Student: How can a small binder cover a hydrophobic sheet surface while also satisfying the exposed backbone and charged side chains around it? That is the problem posed by this pyridoxamine 5'-phosphate oxidase-related FMN-binding protein from the Terrabacteria group.

The target is: MLATIKSDGRPQLSPVMPFYDREADVLYVSMTEGRAKTANLRRDPRAALEVTSADGGSWATAEGAVTLTGPGTEPHGPEVEALVRYYRLAAGEHPDWEEYRSVMVSDRRVLMTMTVDHVYGAKLR

The starting 65-residue minibinder is: RKNLSDEQLELFLDLFAEEFGYPDENGKYRFSEKLLAVLRSDPKYANASEEELRPHIGDDDFYDN

Tutor: We can compare candidates, each built on the running best. All structures and effects on binding are computed, and none is measured.

Student: Binder K34 only grazes target T52 and S53. Where does K34R stand relative to the start?

Tutor: Ahead in predicted binding, so it becomes the running best. R34 hydrogen-bonds to the backbone of target T52 and rests against A54, probably helped by arginine's longer reach.

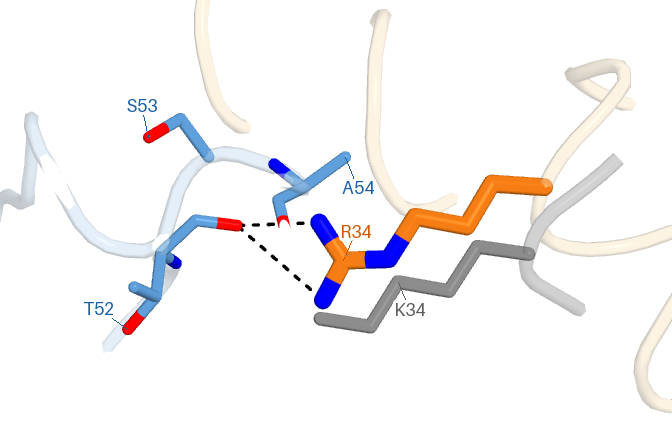
K34R beside target T52, S53 and A54, with the old side chain gray, the new one orange and target residues blue. These views use one predicted model apiece and draw its polar contacts as dashes; some don't hold up in repeat predictions, and the text doesn't count them.

Student: Binder K2 brushes target D117, F12 nestles among L27, L49, V51, A60, A62 and V119, and the G58 backbone bonds to R109. What do K2M, F12V and G58S do together?

Tutor: They greatly weaken predicted binding, and no reliable pose emerges. Shrinking F12 is a plausible cause, but this candidate cannot separate the changes.

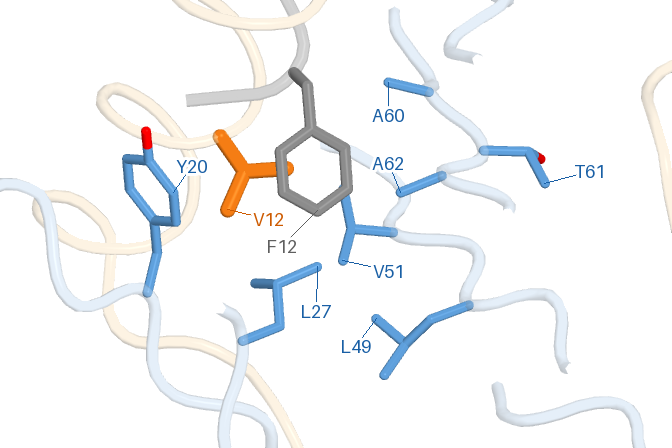
F12V among target L27, L49, V51 and A60.

Student: Is F12I alone, in that same hydrophobic patch, a stronger binder than the running best?

Tutor: No, it is predicted to be weaker. Of the ring's target partners, I12 keeps only V119. The shorter, branched side chain apparently cannot span the patch.

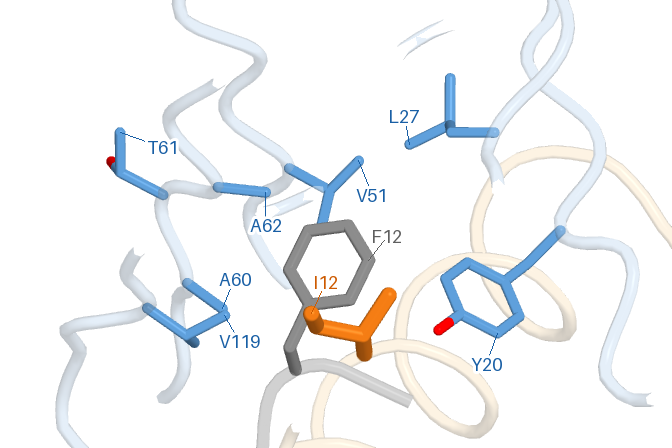
F12I with target L27, V51, A60 and V119.

Student: Is G58S alone worse, given that glycine's backbone bond to target R109?

Tutor: No, the predictions are comparable, and glycine stays. S58 only skims R109 yet is tolerated, which points suspicion for the earlier triple change toward F12V.

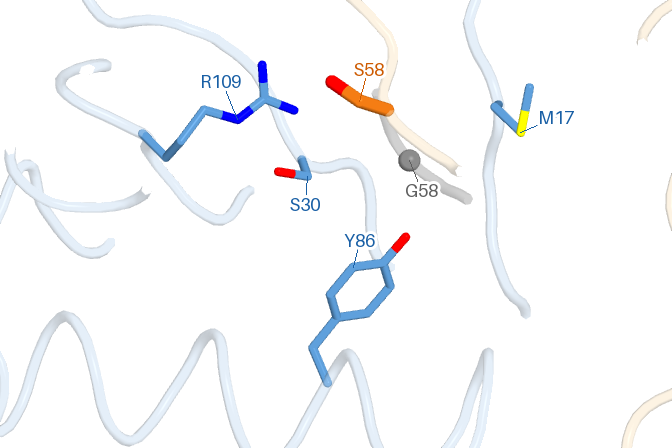
G58S near target S30, Y86 and R109.

Student: Binder N3 has no steady partner, L4 grazes target V119, and D59 forms a salt bridge with R109. Would N3Q, L4Y and D59Q be expected to raise or lower binding?

Tutor: Raise it, most likely, and all three carry forward. The Q3 backbone bonds to target D117 and H118, while Y4 lies along V116 through V119 and hydrogen-bonds to D25. Binder K2 also pairs with D25, and Q59 has no steady contact. Anchoring the N-terminus may outweigh the lost salt bridge, though no single change can take the credit.

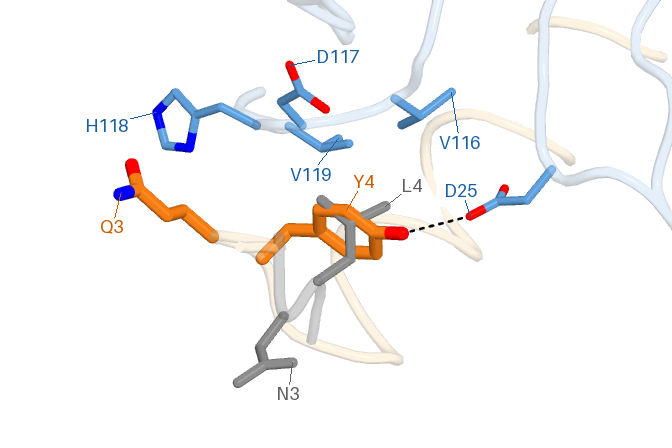
L4Y and N3Q beside target D25, D117 and H118.

Student: Binder L15 contacts target V51, S53 and S58 through A60, E19 bonds to the T52 backbone, and L35 touches M17. Where does a candidate with L15M, E19L and L35F stand?

Tutor: Far behind in the predictions, without a dependable pose. Disturbed packing or the loss of glutamate's hydrogen bond could be responsible.

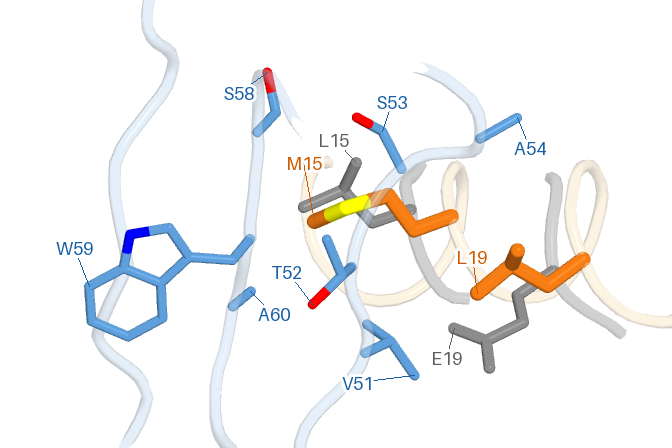
L15M and E19L near target V51, T52 and W59.

Student: What does L35M do, replacing only that leucine against target M17?

Tutor: It strengthens predicted binding and is kept. M35 still meets target M17, now joined by binder F20 and L39, and binder I57 reaches target F19. Flexible methionine may let its neighbors settle closer.

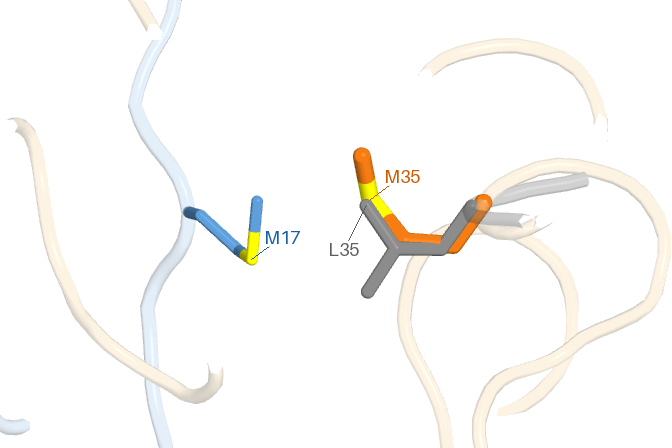
L35M beside target M17.

Student: Binder F31 makes only glancing contact with target M17. Is F31W a stronger binder?

Tutor: No, weaker in the model. W31 does lean on M17, but binder F20 loses that contact, F12 loses target L49, and I57 loses target F19. The larger ring seems to unsettle packing elsewhere.

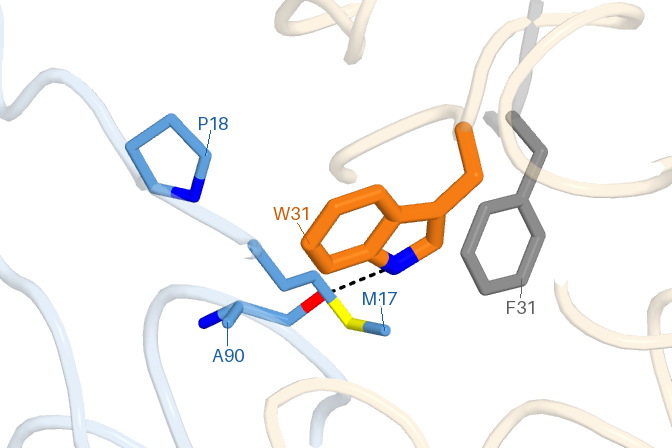
F31W near target M17, P18 and A90.

Student: Binder F20 covers target M17, P18 and V51, Y29 touches F19, and Y63 meets P15 and V16. Is the candidate with F20I, Y29L and Y63L worse?

Tutor: Yes, far worse by prediction. I20 retains only target P18, L29 makes a backbone bond with A90, and L63 shifts to M17. Removing three aromatic rings probably thins the hydrophobic cover, though their separate roles are unresolved.

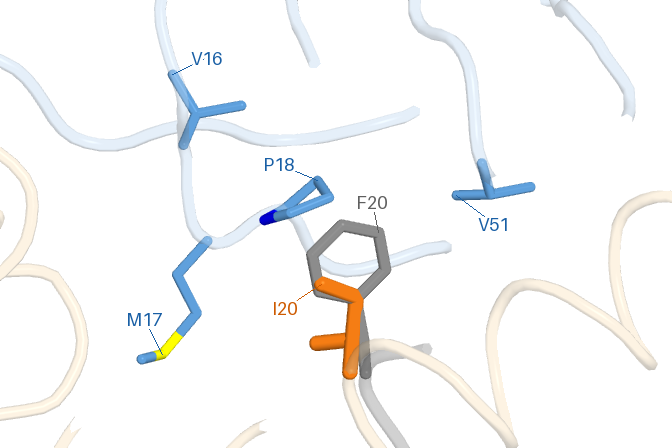
F20I with target M17, P18 and V51.

Student: Binder Q8 rests on target V119 and bonds to its backbone. Would Q8E raise or lower binding?

Tutor: Neither, the model suggests, so Q8 stays. E8 lacks the amide donor and loses the bond, but keeps the packing, which may be enough.

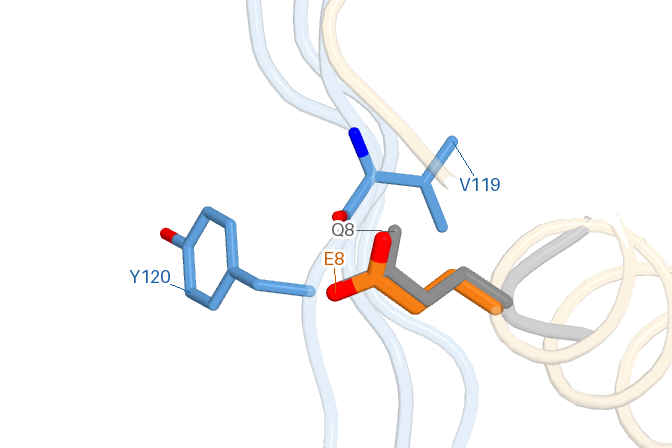
Q8E beside target V119 and Y120.

Student: Binder E19 bonds to the backbone of target T52. Where does E19Y stand?

Tutor: Level with the running best in predicted binding, and it is not adopted. Y19 finds no steady partner, so that hydrogen bond appears dispensable by itself.

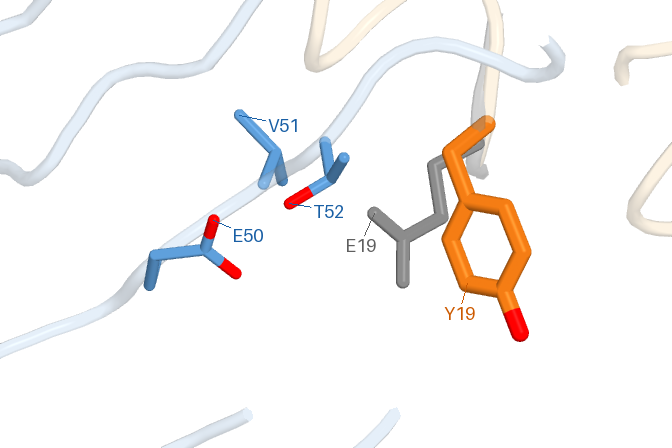
E19Y near target E50, V51 and T52.

Student: Binder D60 has a backbone bond with target S30, touches M31 and forms a salt bridge with K37. What does D60F do?

Tutor: It strengthens predicted binding and joins the running best. F60 trades those contacts for target M17. Binder Y29 also moves onto M17, P23 meets target F19, and G27 makes a backbone bond with target G92. The gain may come from this wider rearrangement around a hydrophobic cluster.

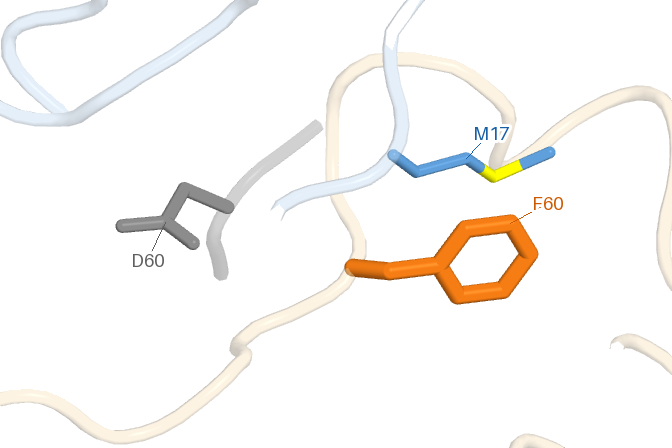
D60F near target M17, with the old binder laid onto the new pose.

Student: Binder Q3 lies against target H118 and uses its backbone to bond with D117 and H118. Is Q3R stronger?

Tutor: No, it is computed to be equivalent, so Q3 remains. R3 makes the same contacts, presumably because backbone bonds depend little on the side chain.

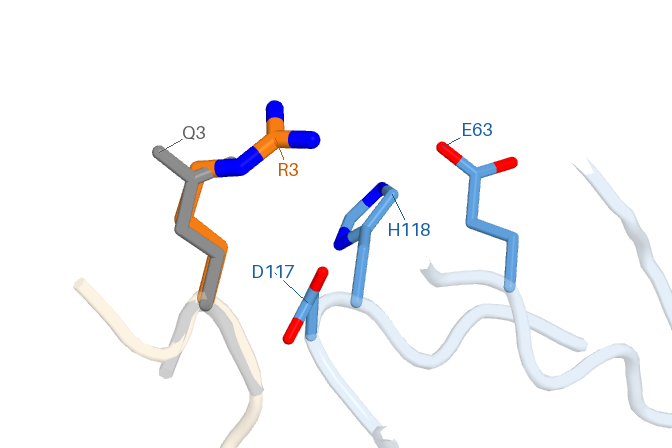
Q3R with target E63, D117 and H118.

Student: Binder Y29 now sits against target M17, A90 and A91. Is Y29S worse at binding?

Tutor: Yes, the predicted loss is large. S29 has no steady contact, and binder E18 and E19 lose their hold on target T52 through A54. The ring likely braces the binder between the target's M17 loop and a helix.

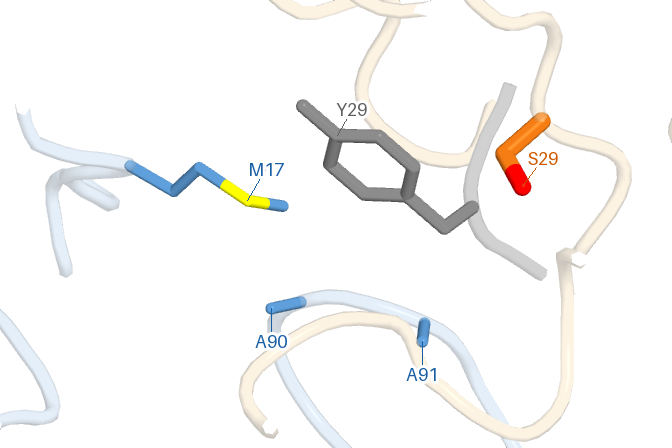
Y29S beside target M17, A90 and A91.

Student: The backbone of binder G58 now bonds to target S30 and R109. Would G58D be expected to raise or lower binding?

Tutor: Lower it, most likely. D58 contacts target S30, Y86 and Y100 and bonds to Y100 and R109, but the S30 bond goes. Burying a charge may cost more than the added contacts repay.

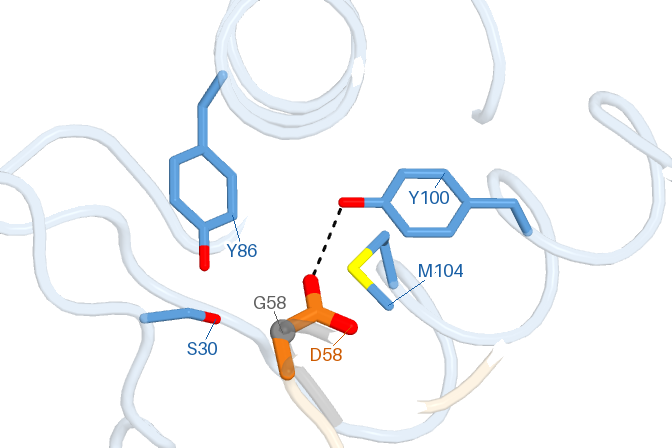
G58D among target S30, Y86 and Y100.

Student: Binder Y29 and G58 have those same partners, and R34 holds target T52 and A54. Where does a candidate with Y29M, R34M and G58T stand?

Tutor: Far behind, as modelled. M29 meets target F19 and A90, M34 loses steady contact, and T58 presses on Y86 and Y87 without the R109 bond. Any of these shifts could contribute.

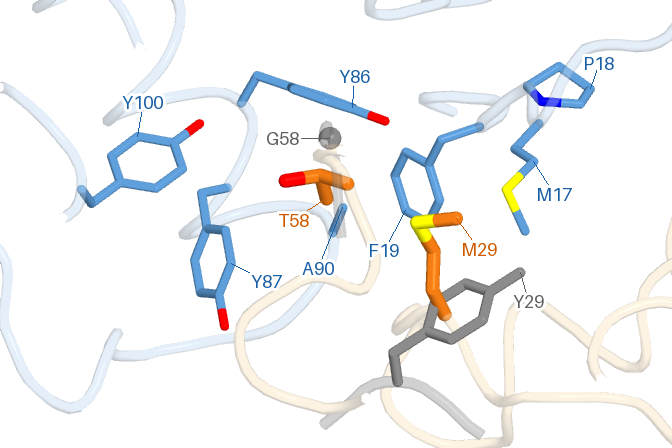
G58T and Y29M near target F19, Y86, Y87 and A90.

Student: Binder Y4 engages target D25 and V116 through V119, F31 touches M17, and the R54 backbone bonds to Y87. What do Y4D, F31W and R54L do?

Tutor: They sharply weaken predicted binding. W31 and L54 keep those contacts, but D4 disengages, and binder K2 and Q3 lose contacts too. Repulsion from target D25 and D117 is plausible, although F31W is already unfavorable alone.

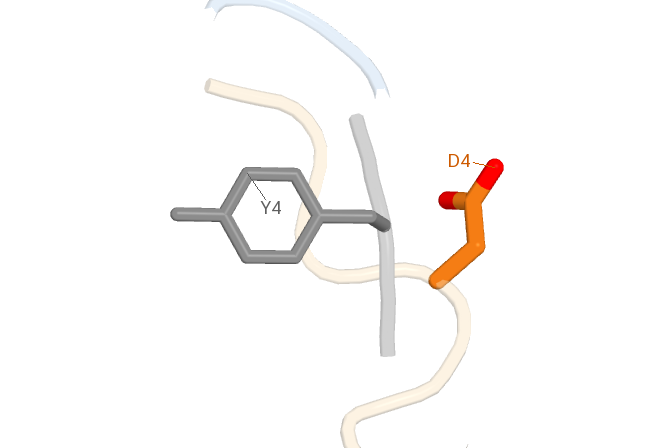
Y4D with the old binder laid onto the new pose and no target residue close enough to draw.

Student: Binder F60 rests on target M17. Is F60I stronger?

Tutor: No, the predictions are equivalent, and F60 stays. I60 hardly reaches M17, so the earlier gain may owe more to removing aspartate than to adding a ring.

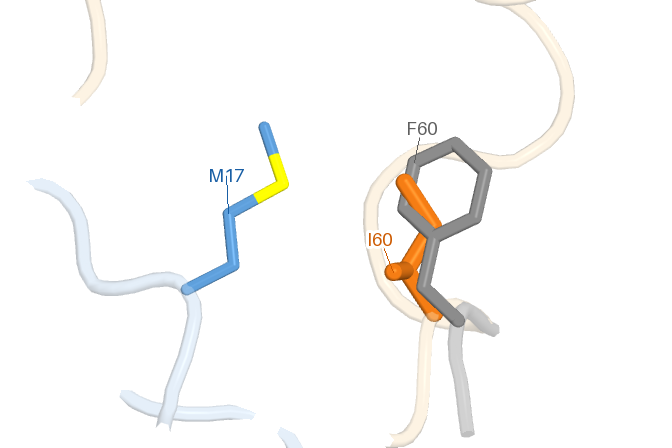
F60I beside target M17.

Student: Binder Q8 still touches target V119 and bonds to its backbone. Is Q8E worse now that F60 is present?

Tutor: No, predicted binding is again comparable, and Q8 is retained. E8 keeps only the packing, which again suggests the bond matters little.

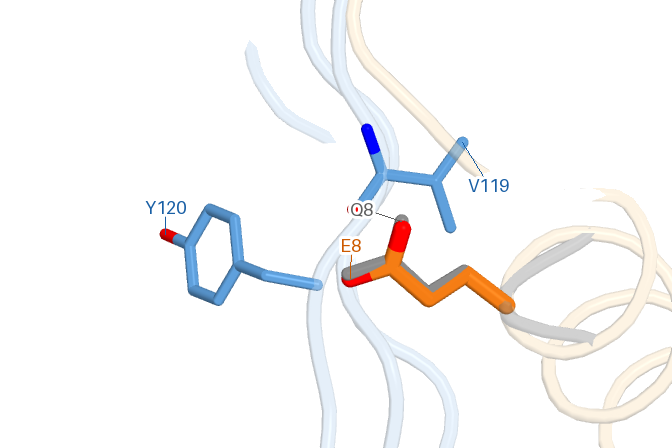
Q8E near target V119 and Y120.

Student: Which candidate is best overall?

Tutor: The one carrying N3Q, L4Y, K34R, L35M, D59Q and D60F. It is predicted to bind far better than the start, with a confidently modelled interface.

Its sequence is: RKQYSDEQLELFLDLFAEEFGYPDENGKYRFSERMLAVLRSDPKYANASEEELRPHIGQFDFYDN

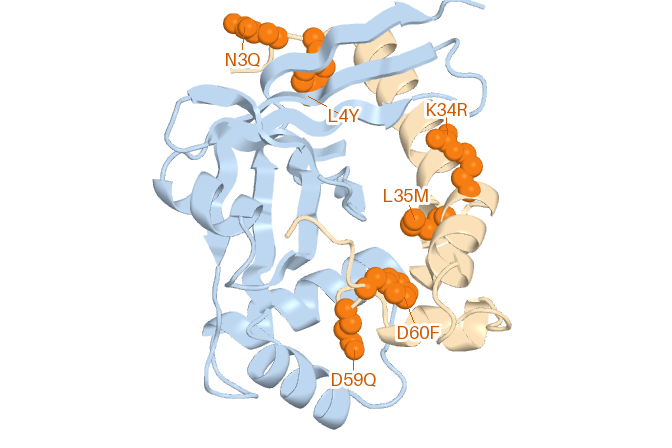
The final complex, with the target pale blue, the binder pale orange and side chains that differ from the start as orange spheres.

Student: So what does this target want from a binder?

Tutor: The predictions favor a hydrophobic helix face against the target's sheet, with phenylalanine at binder position 12. Binder L11, L15, F16 and F20 complete that face, though none is changed alone. Around target M17, they favor tyrosine at binder position 29, phenylalanine over tryptophan at 31, methionine at 35, and phenylalanine or isoleucine rather than aspartate at 60.

At the edges, they favor binder R34 reaching the target backbone, a small neutral residue at 58, and Y4 near target D25, judged only alongside other changes. Binder positions 3, 8 and 19 tolerate the single changes tried. The things to avoid are shrinking the rings at 12 and 29, placing aspartate at 58 and perhaps at 4, and adding bulk that gains one contact while displacing its neighbors.